Side-chain changes in a nanobody directed at a Halogeometricum DUF7344 protein

The target is a DUF7344 domain-containing protein from Halogeometricum, possibly one domain of it: MAKIRPRLDLDDVCSALRSERRRRTVRLLANRSGATTRAELARTLAEEDPEGATSEAVELSLYHVHLPKLVDLNAVRHDADAGTVAITETGRRIHQYLDEADRTGCE

The starting nanobody, numbered sequentially along its chain, is: EVQLVESGGGVVQPGGSLRLSCVASRISIGKVNVAWYRQTPGNQRDWLATISHRGLTVYADSVKGRFTVSRDNAKNTVYLQMNSLRPEDTALYYCRDENSGYWGQGTLVTVSS

In silico complex, binder last:
């Protein structure tokens, strides 16, 4: 029996989904067929940011806060030097949970 | 090559304050992003705060509201003001030039009652 499934701990998923920015990041990446840049991701997130954050500020928070947490879950691959981000199979499964449950109940 | 030297660490009681300094040479701190990290024995370095080359700041949740990063371009220095210190803040504190990836040598902060 080959194990292909990502390792999902429900507590870890709830922690990753606590942030609206991380939820939107997963949704945006899941709607893409390939990698995108951190800068483009930040620009898209900033366009609808309720606090009016600049894309530079959003990219800084992605780099230091949000992408590391999503990488720890194996939800995204982040090449910091190339500035590229792509969703993984685990990330697509997390996205399915977002669509079904609206994970706001995790906090 | 880039050189960063941290200072200002020491022993402080819980609730106390310290200000760390990170003095840079061979770069202008106004042209790079500079971050503070800390490390406890046996653990990876934890990111705490960054000041961007444009002066934007971002903080880890664990220190937001207690720590403030700032800079003085004339002195080529980045500061970390640490208030309301707790025993769990005991660590070796590093600054890093995020553009080059170079680290300072670290300064020890001990918070002990």
């Amino acid at each position: 029996m080959a194990k292909i499934r990502p390792r999902l701990d429900l507590d870890d998923v709830c922690s990753a989904l606590r942030s609206e920015r991380r939820r939107r990041t997963v949704r945006l990446l899941a709607n893409r067929s390939g990698a995108t840049t951190r800068a483009e991701l930040a620009r898209t997130l900033a366009e609808e940011d309720p606090e009016g954050a600049t894309s530079e500020a959003v990219e800084l928070s992605l780099y230091h806060v949000h992408l590391p947490k999503l990488v720890d879950l194996n939800a995204v691959r982040h090449d910091a030097d190339a500035g590229t981000v792509a969703i993984t199979e685990t990330g697509r499964r997390i996205h399915q949970y977002l669509d079904e449950a609206d994970r706001t109940g995790c906090e | 090559e880039v050189q960063l030297v941290e200072s200002g660490g020491g022993v402080v009681q819980p609730g106390g304050s310290l200000r760390l300094s990170c003095v840079a040479s061979r770069i202008s701190i106004g042209k790079v992003n500079v971050a503070w990290y800390r490390q406890t024995p046996g653990n990876q370095r934890d990111w705490l705060a960054t000041i961007s080359h444009r002066g934007l700041t971002v903080y880890a949740d664990s220190v937001k509201g207690r720590f403030t990063v700032s800079r003085d371009n004339a002195k080529n220095t980045v500061y970390l003001q640490m208030n309301s210190l707790r025993p769990e803040d005991t660590a070796l504190y590093y600054c890093r030039d995020e553009n080059s990836g170079y680290w300072g040598q670290g300064t020890l902060v001990t918070v002990s009652s």

All structures and binding effects described here are computed predictions, not measurements.

The first mutant changes the nanobody's threonine 50 to aspartate and serine 52 to arginine, both in CDR2, and is predicted to be harmful to binding. In the parent, Thr50 hydrogen-bonds to and packs against target His64, while Ser52 grazes target Glu56 and Leu60. The mutant cannot be placed reliably; a charge beside His64 or crowding at position 52 could be responsible.

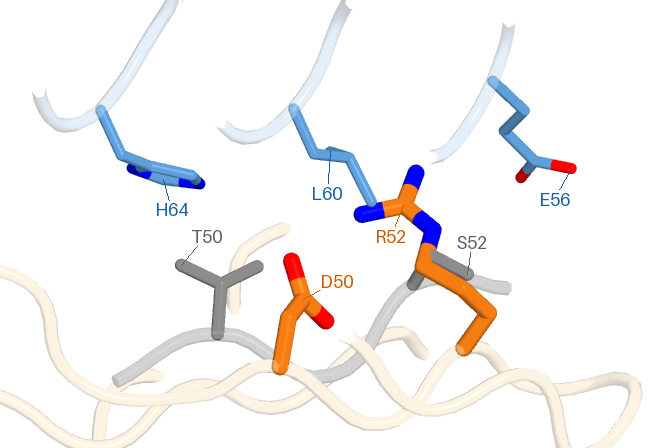
Serine 52 to arginine and threonine 50 to aspartate near target Glu56, Leu60 and His64, with old side chains gray, new ones orange and target residues blue. Dashes in these pictures mark polar contacts in a single prediction; only those that persist from model to model count as bonds in the text.

With leucine 56 to tyrosine and valine 58 to leucine, both in CDR2, predicted affinity increases. Nanobody Leu56 rests on target Glu56 and Ala57, whereas the tyrosine rests on Glu56 alone. Leu58 keeps the valine's contacts with target Leu60 and Ser61. The larger side chains may cover this helix more fully, although the contacts do not establish why the pair helps. This mutant becomes the parent.

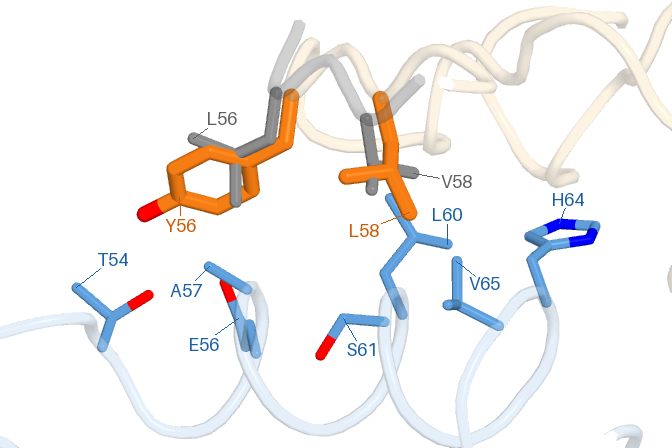
Valine 58 to leucine and leucine 56 to tyrosine near target Glu56, Ala57, Leu60 and Ser61.

Changing threonine 50 to glycine and, in CDR3, glutamate 98 to histidine severely compromises predicted affinity. The parent's Thr50 touches target Leu60 and bonds to His64, and its Glu98 hydrogen-bonds to target Tyr63 and lies against His64. No dependable complex emerges, possibly because both anchors around His64 are disturbed.

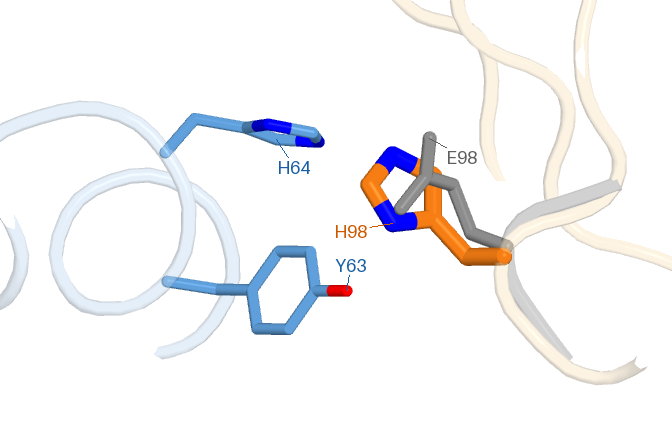
Glutamate 98 to histidine, overlaid on the parent's pose, with target Tyr63 and His64.

Leucine 58 to alanine with arginine 96 to isoleucine seems, in the model, to hurt binding badly. The mutant's position on the target is uncertain. Alanine is probably too short to replace Leu58 against target Leu60 and Ser61, and isoleucine removes a CDR3 charge that lies at the edge of target Tyr63.

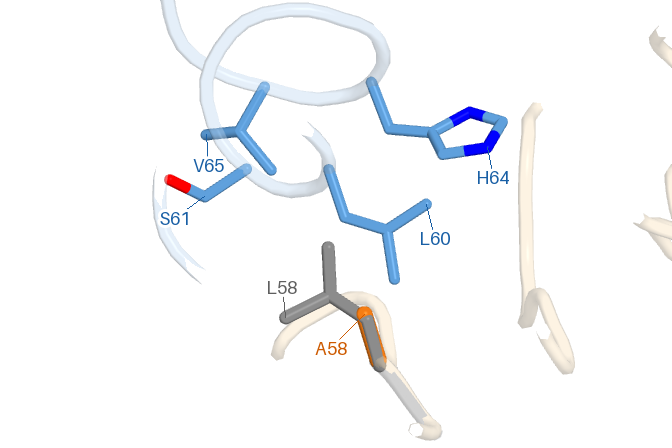
Leucine 58 to alanine, overlaid on the parent's pose, with target Leu60 and Ser61.

For leucine 58 to phenylalanine with glutamate 98 to phenylalanine, predicted binding is sharply down. No reliable arrangement is found. A rigid ring may fit poorly where Leu58 meets target Leu60 and Ser61, and the second ring cannot reproduce the hydrogen bond from Glu98 to target Tyr63.

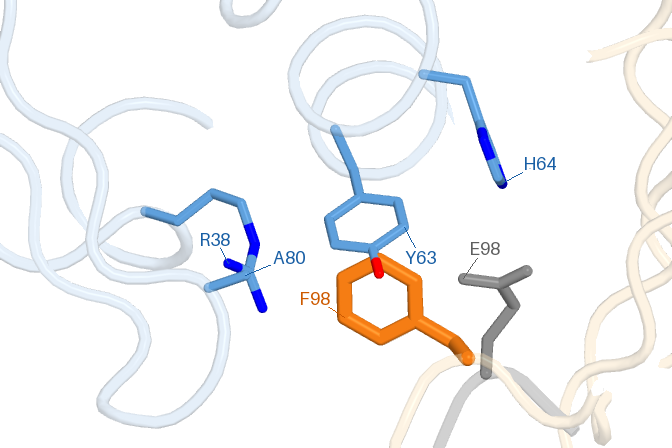
Glutamate 98 to phenylalanine, overlaid on the parent's pose, with target Tyr63 and His64.

Combining alanine 35 to glutamate, in CDR1, with leucine 58 to phenylalanine is predicted to be very harmful. Ala35 only brushes target His64, so glutamate may push a charge into a confined space. Both mutants carrying Phe58 lack a trustworthy pose, but neither separates it from its companion change.

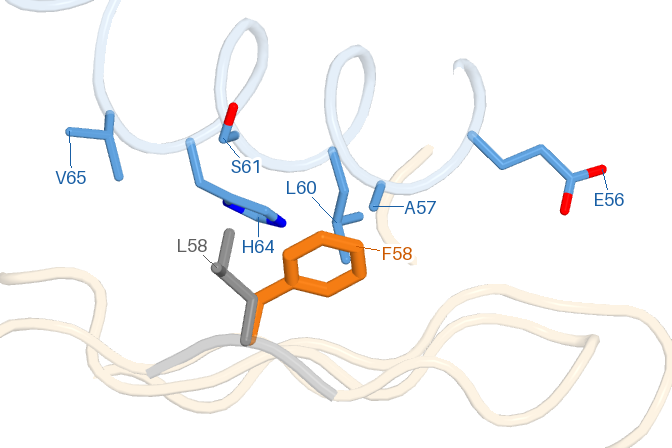
Leucine 58 to phenylalanine, overlaid on the parent's pose, with target Leu60, Ser61 and His64.

When threonine 50 to glycine accompanies arginine 54 to asparagine, computed affinity decreases steeply. The pair removes the side chains that supply a hydrogen bond to target His64 and, from CDR2 Arg54, a salt bridge to target Glu56. The complex is poorly defined, and either change could account for that.

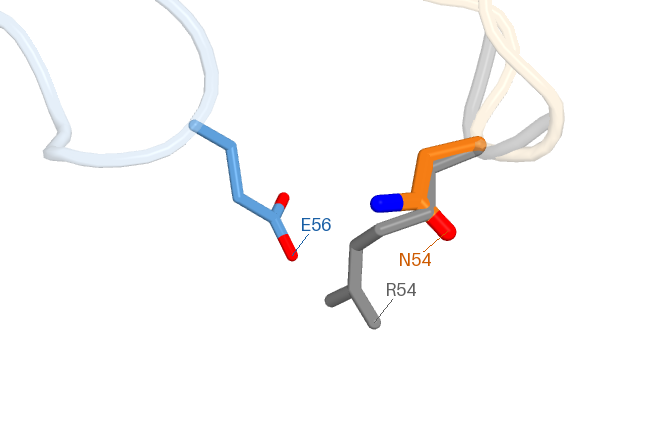
Arginine 54 to asparagine, overlaid on the parent's pose, with target Glu56.

Asparagine 33 to glutamine, in CDR1, with arginine 54 to glutamate greatly compromises modelled affinity. Asn33 makes only marginal contact with target Leu60, while Arg54 pairs with target Glu56. No convincing pose remains, plausibly because the charge reversal sets two carboxylates against each other.

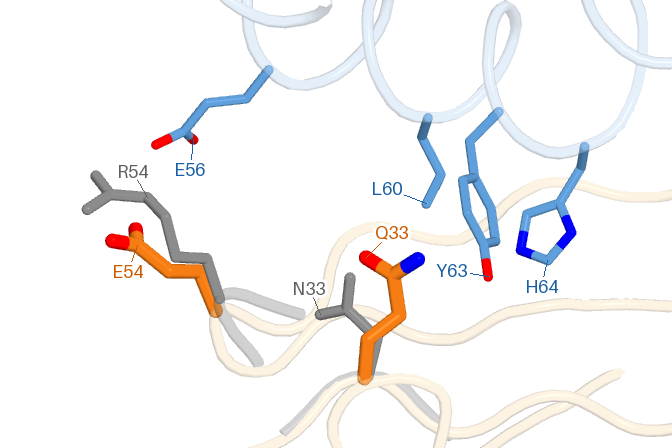
Arginine 54 to glutamate and asparagine 33 to glutamine, overlaid on the parent's pose, with target Glu56 and Leu60.

Arginine 54 to serine with glutamate 98 to leucine seems to help predicted binding greatly. Ser54 replaces the salt bridge to target Glu56 with a hydrogen bond, so a positive charge is not required here. Leu98 gives up the glutamate's hydrogen bond and His64 contact and instead packs against target Tyr63, whose ring suits a nonpolar neighbor. Nanobody Tyr56 now lies on target Ala57 and Leu60, while Thr50 stops packing against His64 but keeps its hydrogen bond. The gain may reflect better seating along the helix, and both changes pass into the new parent.

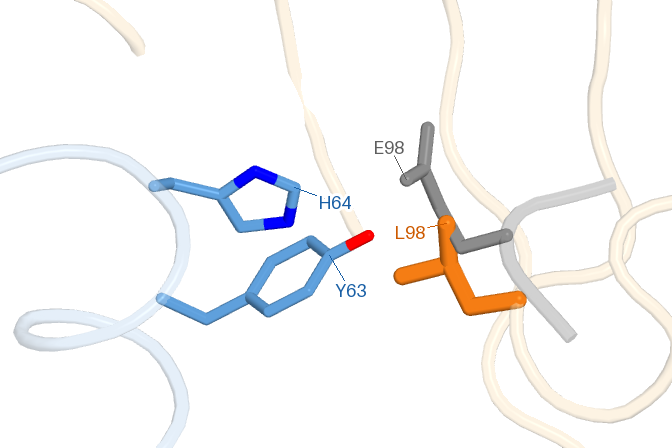
Glutamate 98 to leucine with target Tyr63 and His64.

For serine 52 to valine with tyrosine 56 to aspartate, computed binding is far down. In this parent, Ser52 hydrogen-bonds to target Glu56 and Tyr56 covers target Ala57 and Leu60. The mutant has no credible placement. Valine may crowd the CDR2 loop, and aspartate puts a charge where a ring met nonpolar surface.

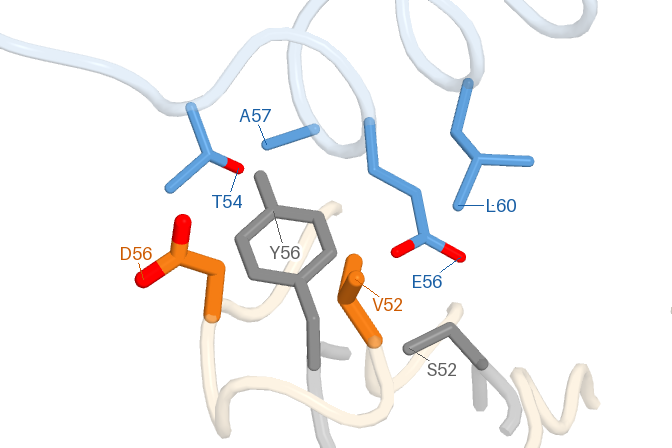
Serine 52 to valine and tyrosine 56 to aspartate near target Glu56, Ala57 and Leu60.

Asparagine 33 to histidine with serine 52 to glycine is predicted to be beneficial. Where Asn33 merely skimmed target Leu60, His33 packs against Leu60 and Glu56 and hydrogen-bonds to the latter. Gly52 gives up the serine's bond to target Glu56. Nanobody His53 trades its side-chain bond to that glutamate for a backbone bond and packing, and Ser54 adds a backbone bond. Glycine may make room for the histidine and let the loop close around the carboxylate. This mutant becomes the parent.

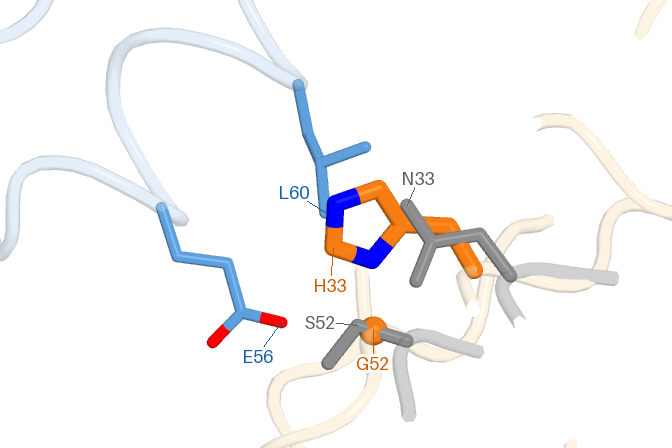
Asparagine 33 to histidine and serine 52 to glycine with target Glu56 and Leu60.

With leucine 58 to valine and arginine 96 to glycine, predicted affinity decreases markedly. The parent's Leu58 spans target Leu60, Ser61 and His64, but the shorter valine scarcely reaches Leu60. Arg96 hydrogen-bonds to target Tyr63 in this parent, whereas glycine makes no lasting contact. Both losses probably contribute.

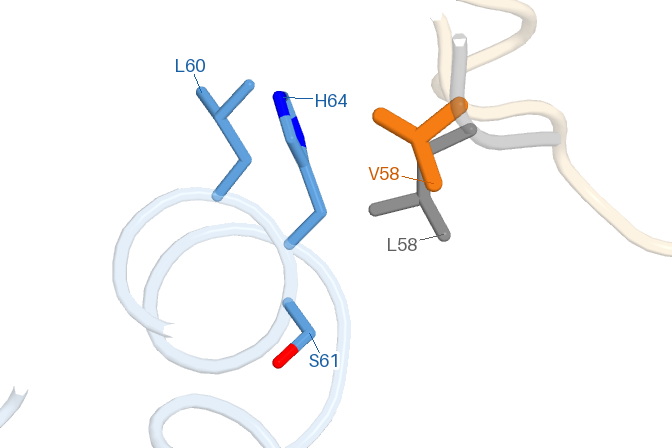
Leucine 58 to valine with target Leu60, Ser61 and His64.

Threonine 50 to proline with arginine 96 to lysine strongly compromises computed affinity. Lys96 retains the bond to target Tyr63, while Pro50 packs against target Leu60 and His64 but loses the threonine's hydrogen bond. Nanobody Trp47 shifts its bond from the His64 side chain to that residue's backbone, and His53 and Leu58 lose packing on target Glu56 and Leu60, respectively. New bonds from nanobody Tyr37 to His64 and the Gly55 backbone to Glu56 apparently do not compensate.

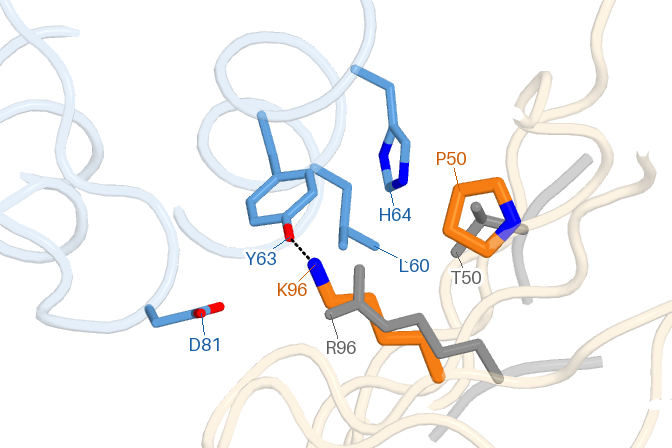
Threonine 50 to proline and arginine 96 to lysine with target Leu60, Tyr63 and His64.

Glycine 52 to valine with serine 54 to aspartate seems, by prediction, to hurt binding severely. The parent's Ser54 bonds to target Glu56 through both backbone and side chain, and aspartate would likely repel that partner. Valine adds bulk where Gly52 sits beside target Glu56 and Leu60. The pose is unresolved.

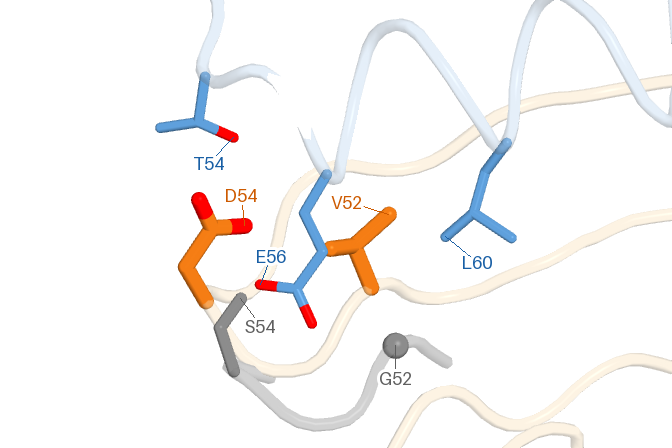
Glycine 52 to valine and serine 54 to aspartate with target Glu56 and Leu60.

For glycine 52 to lysine with leucine 98 to tyrosine, modelled binding is steeply down. The complex cannot be modelled with confidence. Lysine may not fit at position 52, and tyrosine may be too bulky to replace Leu98 against target Tyr63, in keeping with the other rings tried there.

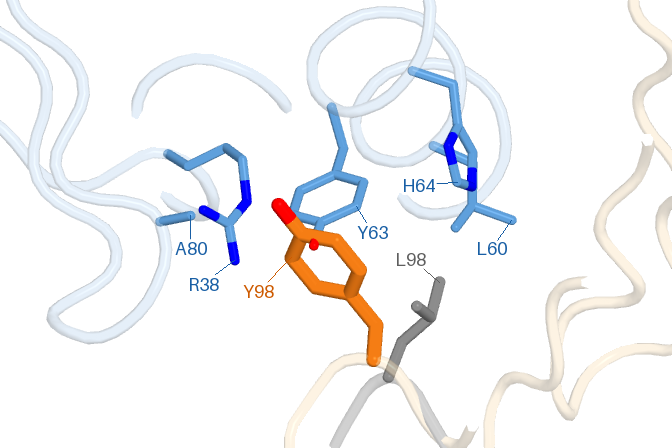
Leucine 98 to tyrosine, overlaid on the parent's pose, with target Tyr63 and His64.

Glycine 52 to arginine with histidine 53 to asparagine is predicted to be very harmful. Again no reliable pose is obtained. Asparagine removes the His53 ring that lies against target Glu56. Although arginine could in principle pair with that glutamate, every mutant with a residue larger than serine at position 52 fares worse than its parent, which suggests limited space.

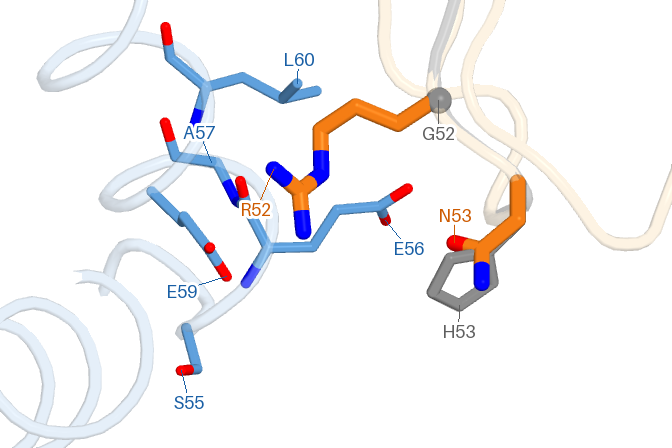
Glycine 52 to arginine and histidine 53 to asparagine, overlaid on the parent's pose, with target Glu56 and Leu60.

The best design carries His33, Gly52, Ser54, Tyr56, Leu58 and Leu98, has a confidently modelled interface, and is predicted to bind far better than the starting nanobody: EVQLVESGGGVVQPGGSLRLSCVASRISIGKVHVAWYRQTPGNQRDWLATIGHSGYTLYADSVKGRFTVSRDNAKNTVYLQMNSLRPEDTALYYCRDLNSGYWGQGTLVTVSS

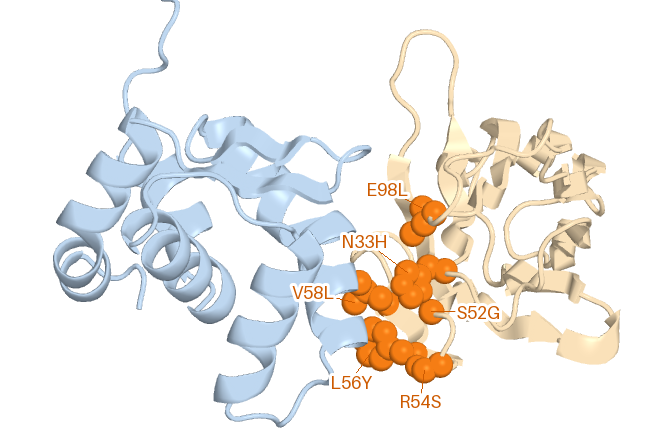
The final complex, with the target pale blue, the nanobody pale orange and side chains that differ from the start as orange spheres.

The predictions favor a binder that follows the target's helical surface from Glu56 to Val65. Target Glu56 is best met by hydrogen-bond donors from nanobody His33, Ser54 and the backbone of residues 53 and 54, with glycine at 52 leaving room. Target Ala57, Leu60 and Ser61 suit the packing of nanobody Tyr56 and Leu58. Target His64 takes hydrogen bonds from Thr50 and framework Trp47, which also covers Val65, and target Tyr63 suits a bond from Arg96 beside the aliphatic Leu98.

The predictions disfavor acidic residues at nanobody positions 35, 50, 54 and 56, bulk at 52, rings at 58 and 98, side chains shorter than leucine at 58, and replacement of Thr50 or Arg96. Because every change is tested in a pair, these preferences for individual positions remain inferences.